Researcher: The target is the protease stability complex PrcB-like protein from Marinifilum, with this sequence: MKQLKLVLILLLVTFLGCNDEDMSQLETNIDYIEIAKSALYGNGEEGISQSNMVIRNETDWEKLKNQMDSYNDVTDNFNETDIDFDANILIAVFLEIKRNGYEVNIKKVTQTENIVSVSTTENAFMSSVICQPFCIIKIPKTEKNITFE

The starting design is a 63-residue minibinder: PPPTLEQVQEAQRQYAEAEAEYLYRFYESGEDYEEEELKEFQRYLGKLWAAWRRALFKYEESQ

The predicted pose of the binder on its target:
């Protein structure tokens, strides 16, 4: 009687642990559209900190564009400036200010059942430029939590 | 339309010339300068660098 109860408890614990990994590990790519990949060159006067942003509405998007354009007309080179936020969201990655040339790229955007994961790469160049690299992409609207690697 | 290789090379030359002037004026010459003068040149250098890199990316995409 006592040995059977201990064995039953052990079996229940092992079954609970296995289920969580199977449900959460499937990862698929999300197609994205590049809105912009460039750098700010106002020497930080635009007031944008190093950050990873998710932009879900027109008000926040207009505020960001105005901030980016506060010293230079950076948004003039964007692939799109009017975004349908009923169907899409934006993901923006701003690096810290660099004292040489840098570029940031989206490496991949993936999803699981619970999250969207965004990964980036950085490339450095031998140069005297001071810049704040950024990349902005558009993805289909999602309610999943967005994480950055 | 995507830029030509000649246009990319011209953008690169403009950046390189500005970088050389920047380094000479502010780091090598020993000349006096105002802080705003330095910042304006840094912004100018950034503008040329961004233009060159964008032209290069667009050219490479078209290949």
């Amino acid at each position: 009687m006592k040995q059977l109860k201990l064995v039953l408890i052990l079996l229940l614990v092992t079954f609970l642990g296995c289920n969580d990994e199977d449900m959460s590990q499937l990862e698929t790519n999300i197609d994205y559209i590049e809105i912009a990949k460039s750098a700010l060159y106002g020497n930080g006067e635009e007031g944008i900190s190093q950050s990873n942003m998710v932009i879900r509405n027109e008000t926040d998007w207009e505020k960001l564009k105005n901030q980016m354009d506060s010293y230079n007309d950076v948004t003039d080179n964007f692939n799109e400036t009017d975004i349908d936020f009923d169907a899409n969201i934006l993901i923006a990655v701003f690096l810290e200010i660099k004292r040489n040339g840098y570029e940031v790229n989206i490496k991949k955007v993936t999803q699981t059942e619970n999250i969207v994961s965004v990964s980036t790469t950085e490339n450095a160049f031998m140069s005297s430029v001071i810049c704040q690299p950024f990349c902005i992409i558009k993805i289909p609207k999602t309610e999943k939590n967005i994480t950055f690697e | 339309p995507p830029p030509t290789l000649e246009q990319v090379q011209e953008a690169q030359r403009q950046y390189a010339e500005a970088e050389a002037e920047y380094l000479y004026r502010f780091y090598e010459s020993g000349e006096d300068y105002e802080e705003e003068e330095l910042k304006e040149f840094q912004r100018y250098l950034g503008k040329l660098w961004a233009a060159w890199r964008r032209a290069l990316f667009k050219y490479e995409e078209s290949q």

Where does it sit on the target?

Modeller: It lies across strands and loops. Its first helix meets the target loop around Ser128, while its second runs past target Tyr41 and Glu103 toward Asn79 and Glu34. All structures and effects here are computed predictions, not measurements. Each step is made on the best design so far, the reference, and compared with it.

Researcher: What does Glu19→Ala do in the binder's first helix?

Modeller: Predicted binding is much weaker. Glu19 rests against target Ser128 and hydrogen-bonds to both its backbone and its side chain. Alanine's methyl group can form neither bond, which may be why the model cannot place the variant reliably. Glu19 stays.

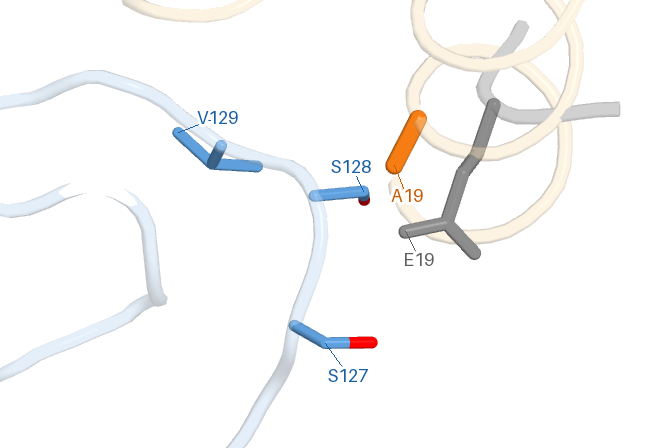
Glu19→Ala near target Ser127, Ser128 and Val129, with the old side chain gray, the new one orange and target residues blue. In every panel, a dashed line is a polar contact in that particular model; some don't hold up in repeat predictions, and the text doesn't count them.

Researcher: What about Glu19→Arg/Gln42→Arg/Arg53→Tyr, spanning both helices?

Modeller: That design is far less likely to bind, by the model, and is dropped. Besides Glu19, it gives up Gln42, which hydrogen-bonds to target Asn43, and Arg53, which forms a salt bridge with target Glu103. No dependable arrangement emerges, and the loss cannot be assigned to any one swap.

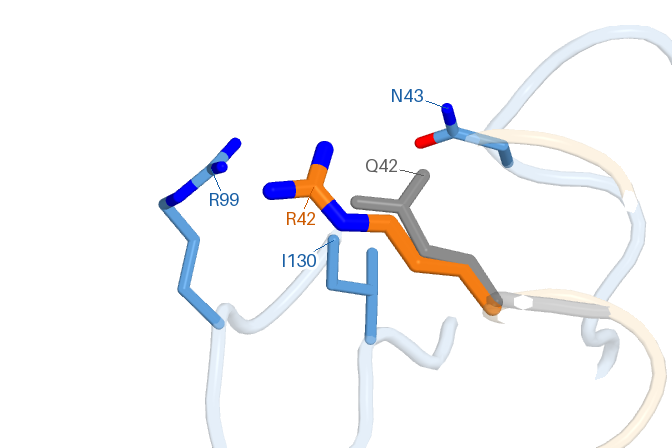
Gln42→Arg near target Asn43, Arg99 and Ile130, with the variant overlaid on the reference pose.

Researcher: How does Lys58→Leu fare, toward the end of the second helix?

Modeller: It is computed to be unfavorable, so lysine stays. The lysine's amino group hydrogen-bonds to target Asn79, whereas leucine finds no lasting partner, suggesting that this spot suits a long, polar side chain. Elsewhere, binder Lys47 leaves target Tyr41, and binder Trp49 trades target Tyr102 and Glu103 for Phe125.

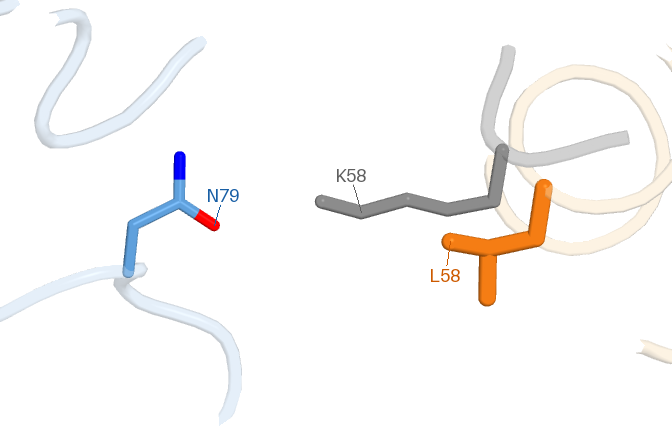
Lys58→Leu beside target Asn79.

Researcher: And Gly46→Leu, in the middle of that helix?

Modeller: It is predicted to destabilize the complex greatly and is not kept. Gly46 only grazes target Tyr41 and Val129, yet with leucine the binder has no convincing placement. The helix probably passes too close to the target here to fit a bulky side chain.

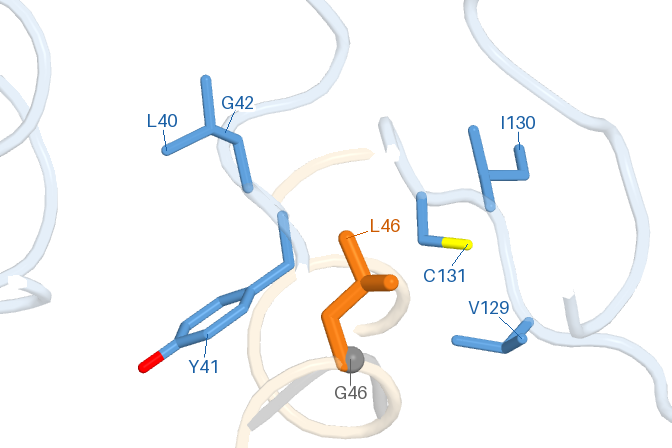
Gly46→Leu overlaid on the reference pose, among target Leu40, Tyr41, Gly42, Val129, Ile130 and Cys131.

Researcher: What happens with Glu19→Ser?

Modeller: The variant is predicted to bind much more weakly, and its position on the target is uncertain. Serine can form hydrogen bonds, but it is uncharged and probably too short to reproduce those of glutamate with target Ser128. The reference is unchanged.

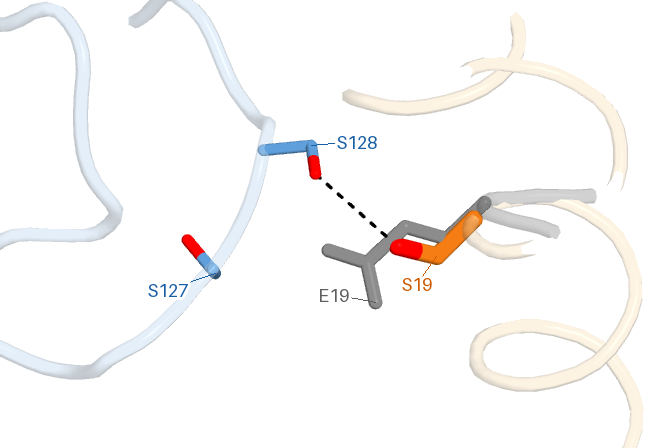
Glu19→Ser beside target Ser127 and Ser128.

Researcher: What does Arg53→Pro do in the second helix?

Modeller: It is computed to be strongly unfavorable and is discarded. Arg53 pairs its positive charge with target Glu103 and lies against target Phe125. Proline removes that charge and reach, and it also tends to disrupt helices. Without a trustworthy structure for the variant complex, these explanations cannot be separated.

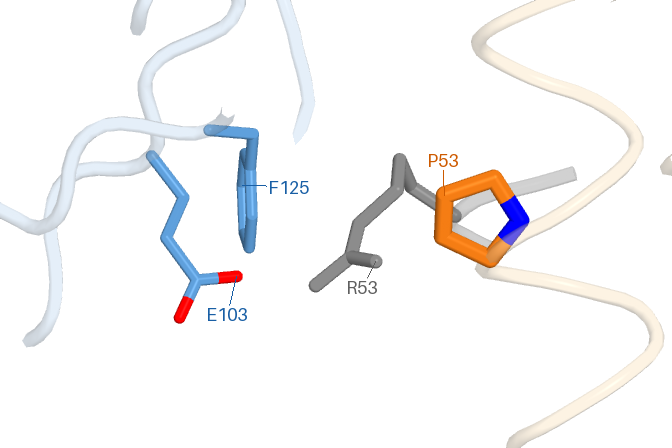
Arg53→Pro beside target Glu103 and Phe125.

Researcher: How about Gln42→Asp/Lys47→Val/Arg54→Lys, all in the second helix?

Modeller: Predicted binding is far weaker, so none is kept. In the reference, Gln42 meets target Asn43 and Ile130, Lys47 leans on target Tyr41, and Arg54 touches target Asn77. All the replacements are shorter, and aspartate and valine suit helices less well, but the model settles on no clear complex, and the responsible swap is unknown.

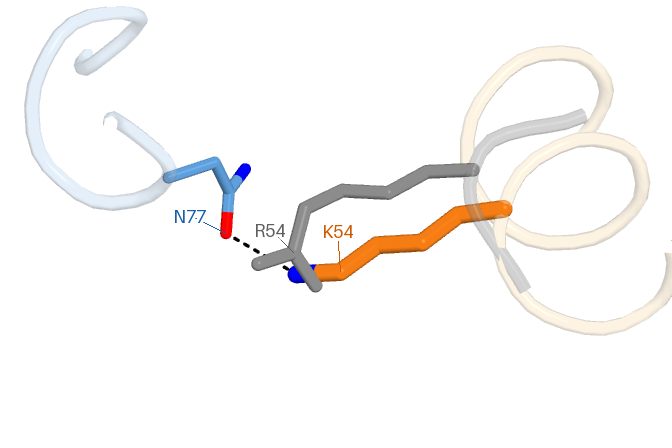
Arg54→Lys beside target Asn77.

Researcher: What comes of Gly46→Ser?

Modeller: The design is much less likely to bind, by the model. Serine presses against target Tyr41, and binder Trp49 gains contacts, but binder Gln42 loses its hydrogen bond to target Asn43. Binder Arg43 and Lys47 also part from target Gly42 and Tyr41, respectively. Together with the leucine result, this suggests that even a small side chain disturbs how the helix sits. Glycine stays.

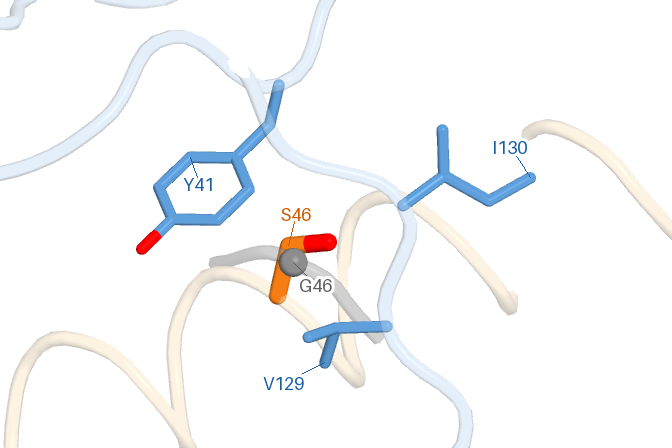
Gly46→Ser among target Tyr41, Val129 and Ile130.

Researcher: And Ala50→Trp, one helical turn farther along?

Modeller: Predicted binding is about the same. Alanine touches target Tyr41, whereas tryptophan spreads over target Ser38, Ala39, Tyr102 and Glu103. Binder Tyr15 also gains a hydrogen bond to the backbone of target Ser128. There is apparently room for a large ring, but the added contacts bring no clear benefit, and the starting design remains the reference.

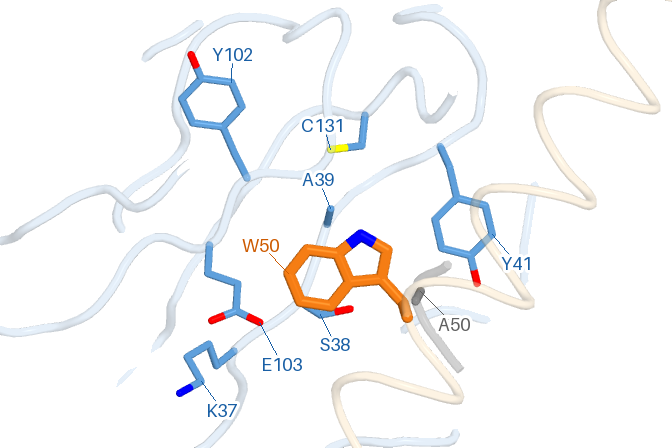
Ala50→Trp with target residues including Ser38, Ala39, Tyr41, Tyr102 and Glu103.

Researcher: What does Tyr15→Phe do in the first helix?

Modeller: The variant is predicted to bind more tightly and becomes the reference. Tyrosine only skims target Ser127, Ser128 and Val129, while phenylalanine, lacking the hydroxyl, settles against Val129. That nonpolar contact may explain the gain. In addition, binder Glu19 now touches target Ser127, and binder Trp49 reaches target Phe125.

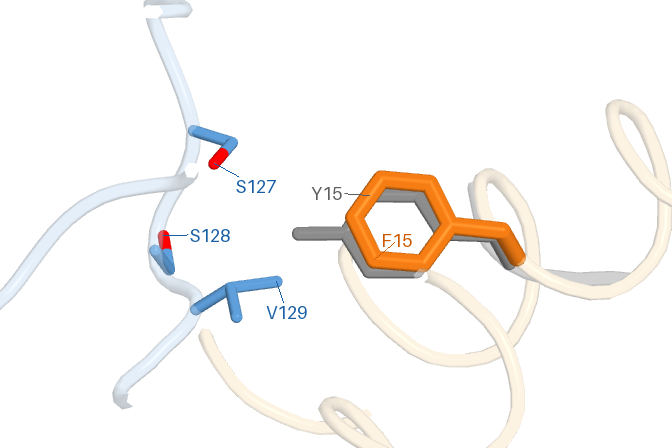
Tyr15→Phe beside target Ser127, Ser128 and Val129.

Researcher: How does Ala50→Val fare?

Modeller: It is predicted to stabilize the complex, and Val50 joins Phe15 in the reference. Valine keeps alanine's contact with target Tyr41 and extends to target Ala39, plausibly filling a small nonpolar gap. Binder Phe15 also picks up target Ser127.

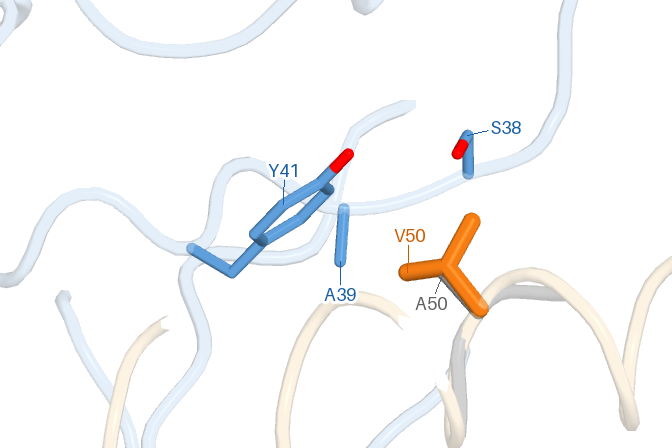
Ala50→Val beside target Ser38, Ala39 and Tyr41.

Researcher: What about Lys47→Phe in the second helix?

Modeller: Predicted binding is weaker, so the reference keeps lysine at this step. Both the lysine's long chain and the phenylalanine's ring lie against target Tyr41. The swap removes a positive charge and some flexibility, but the contacts do not explain the loss.

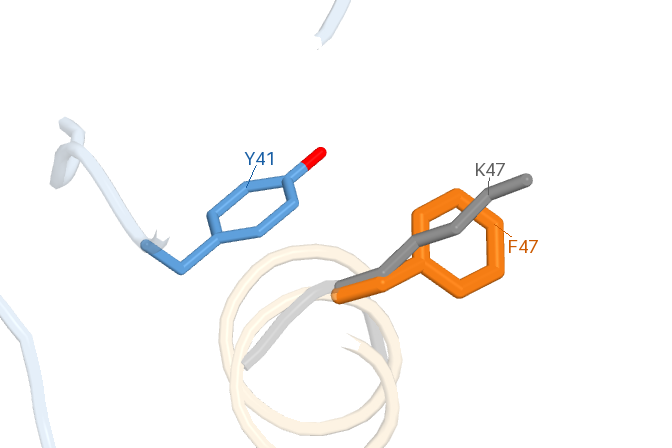
Lys47→Phe beside target Tyr41.

Researcher: And Lys39→Tyr/Lys47→Met/Trp49→Asn, along the same helix?

Modeller: The combination is computed to be highly unfavorable and is dropped. In the reference, Lys39 only brushes target Asn43 and Glu45, Lys47 meets target Tyr41, and Trp49 covers target Gly101, Phe125 and Val129. Small, polar asparagine would be a poor substitute on that nonpolar patch, but the variant has no reliable pose, and this step does not isolate that swap.

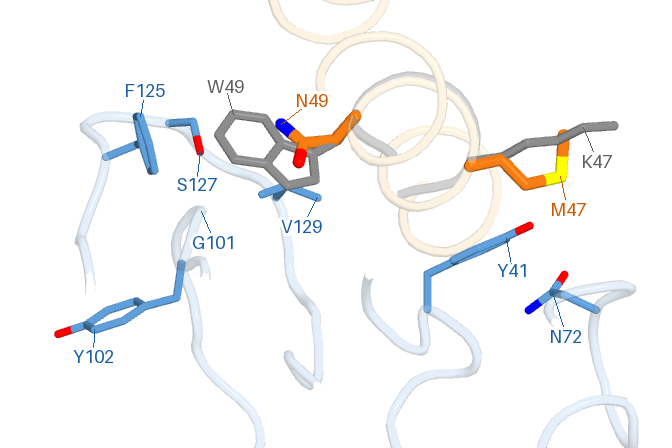
Trp49→Asn/Lys47→Met overlaid on the reference pose, with target residues including Tyr41, Gly101, Phe125 and Val129.

Researcher: What happens with Phe15→Tyr, now that the binder carries Val50?

Modeller: Predicted binding is essentially unchanged, and Phe15 stays for now. Phenylalanine touches target Ser127 and Val129; tyrosine keeps the Val129 contact and hydrogen-bonds to that residue's backbone, while binder Trp49 reaches target Ser127. Phenylalanine's earlier advantage therefore seems to depend on the rest of the binder.

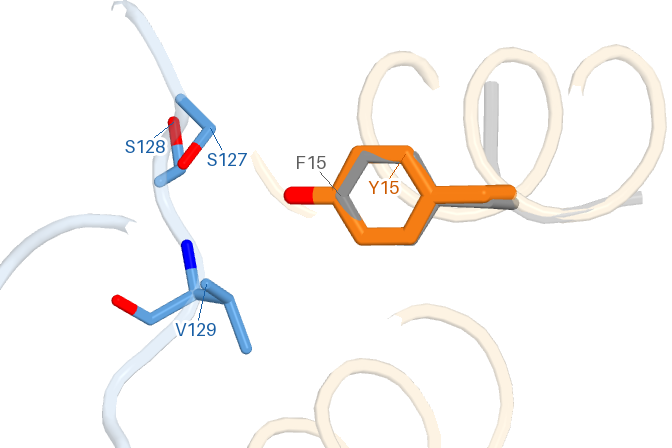
Phe15→Tyr beside target Ser127, Ser128 and Val129.

Researcher: What does Glu19→Val do?

Modeller: It makes the design far less likely to bind, by the model, and is rejected. Valine's short, nonpolar side chain cannot replace glutamate's hydrogen bonds to target Ser128, which probably explains why no well-defined complex appears.

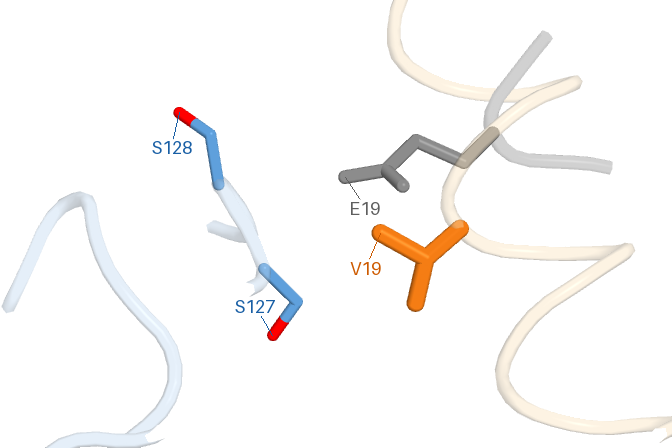
Glu19→Val beside target Ser127 and Ser128.

Researcher: How about Phe15→Tyr/Lys47→Phe/Phe57→Gln, across both helices?

Modeller: Predicted binding is stronger, and all three swaps enter the reference. Tyr15 retains contact with target Ser127 and Val129 and adds a hydrogen bond to the Val129 backbone. Phe47 takes lysine's place against target Tyr41. Near the end of the second helix, Phe57 rests on target Lys37, whereas its replacement hydrogen-bonds to target Glu34 through its amide.

On the same reference, Phe15→Tyr alone is computed to be neutral and Lys47→Phe unfavorable. That points toward Gln57, but it is not tested alone, so the gain may depend on the combination.

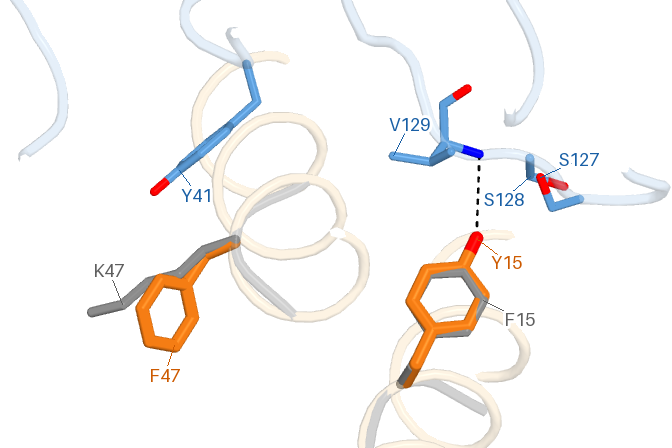
Phe15→Tyr/Lys47→Phe with target Tyr41, Ser127, Ser128 and Val129.

Researcher: What comes of Glu19→Thr?

Modeller: It is predicted to destabilize the complex severely, so glutamate stays. In this reference, Glu19 still lies against target Ser128 and hydrogen-bonds to its backbone. With threonine, the binder's placement becomes doubtful. As with serine, a hydroxyl on a short side chain seems unable to stand in for a carboxylate on a longer one.

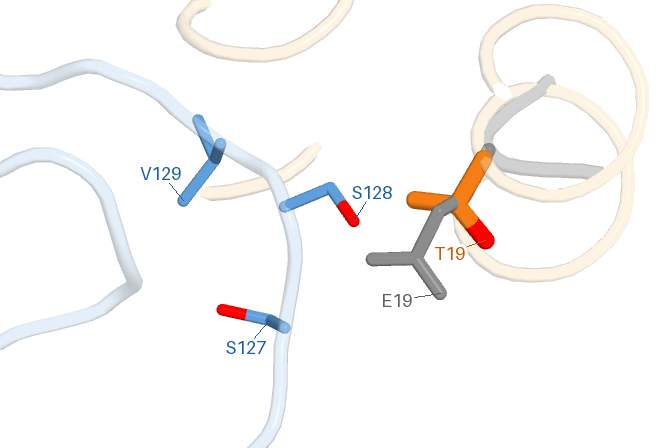
Glu19→Thr overlaid on the reference pose, beside target Ser127, Ser128 and Val129.

Researcher: And Val50→Thr?

Modeller: The design is about as likely to bind as before, by the model, and valine is retained. Threonine has nearly the same branched shape and likewise touches target Ala39 and Tyr41. The site appears to tolerate a hydroxyl in place of a methyl group.

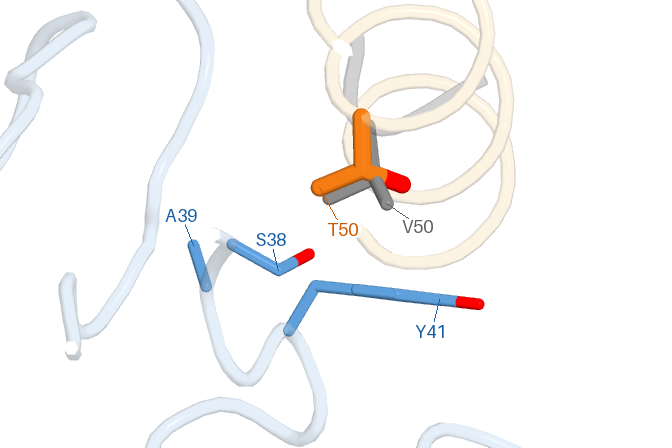
Val50→Thr beside target Ser38, Ala39 and Tyr41.

Researcher: Which design comes out best overall?

Modeller: The one that differs from the start by Lys47→Phe/Ala50→Val/Phe57→Gln, with binder position 15 back at tyrosine. It is far more likely to bind than the starting design, by the model, and its interface is predicted with confidence. Its sequence is: PPPTLEQVQEAQRQYAEAEAEYLYRFYESGEDYEEEELKEFQRYLGFLWVAWRRALQKYEESQ

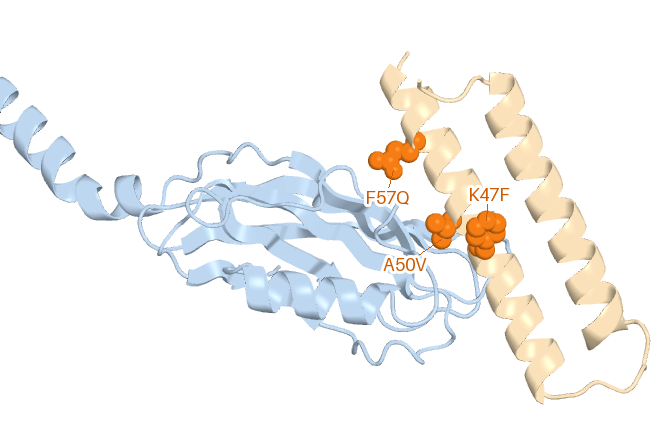
The whole final complex, with the target pale blue, the binder pale orange and side chains that differ from the start as orange spheres.

Researcher: What does this target want from a binder?

Modeller: The predictions favor glutamate at binder position 19, reaching the backbone of target Ser128, and glycine at 46, where the helix passes target Tyr41 and Val129. They favor a compact, branched valine or threonine at binder position 50 against target Ala39 and Tyr41, and lysine over leucine at 58 beside target Asn79. At binder position 15, either phenylalanine or tyrosine serves against target Val129 once binder Val50 is present.

The modelled interface also rests on binder Trp49, covering the patch around target Phe125 and Val129, and binder Arg53, paired with target Glu103. The evidence there is less direct, since the tryptophan is replaced only alongside other swaps and the arginine's only single swap is to proline. Binder Gln57, facing target Glu34, and binder Phe47 are supported only in combination with binder Tyr15.

The predictions argue against shortening binder Glu19 to an uncharged residue, adding a side chain at 46, or putting proline at 53. Nor do they reward contact for its own sake: tryptophan at binder position 50 touches more of the target than alanine does, with no clear predicted gain.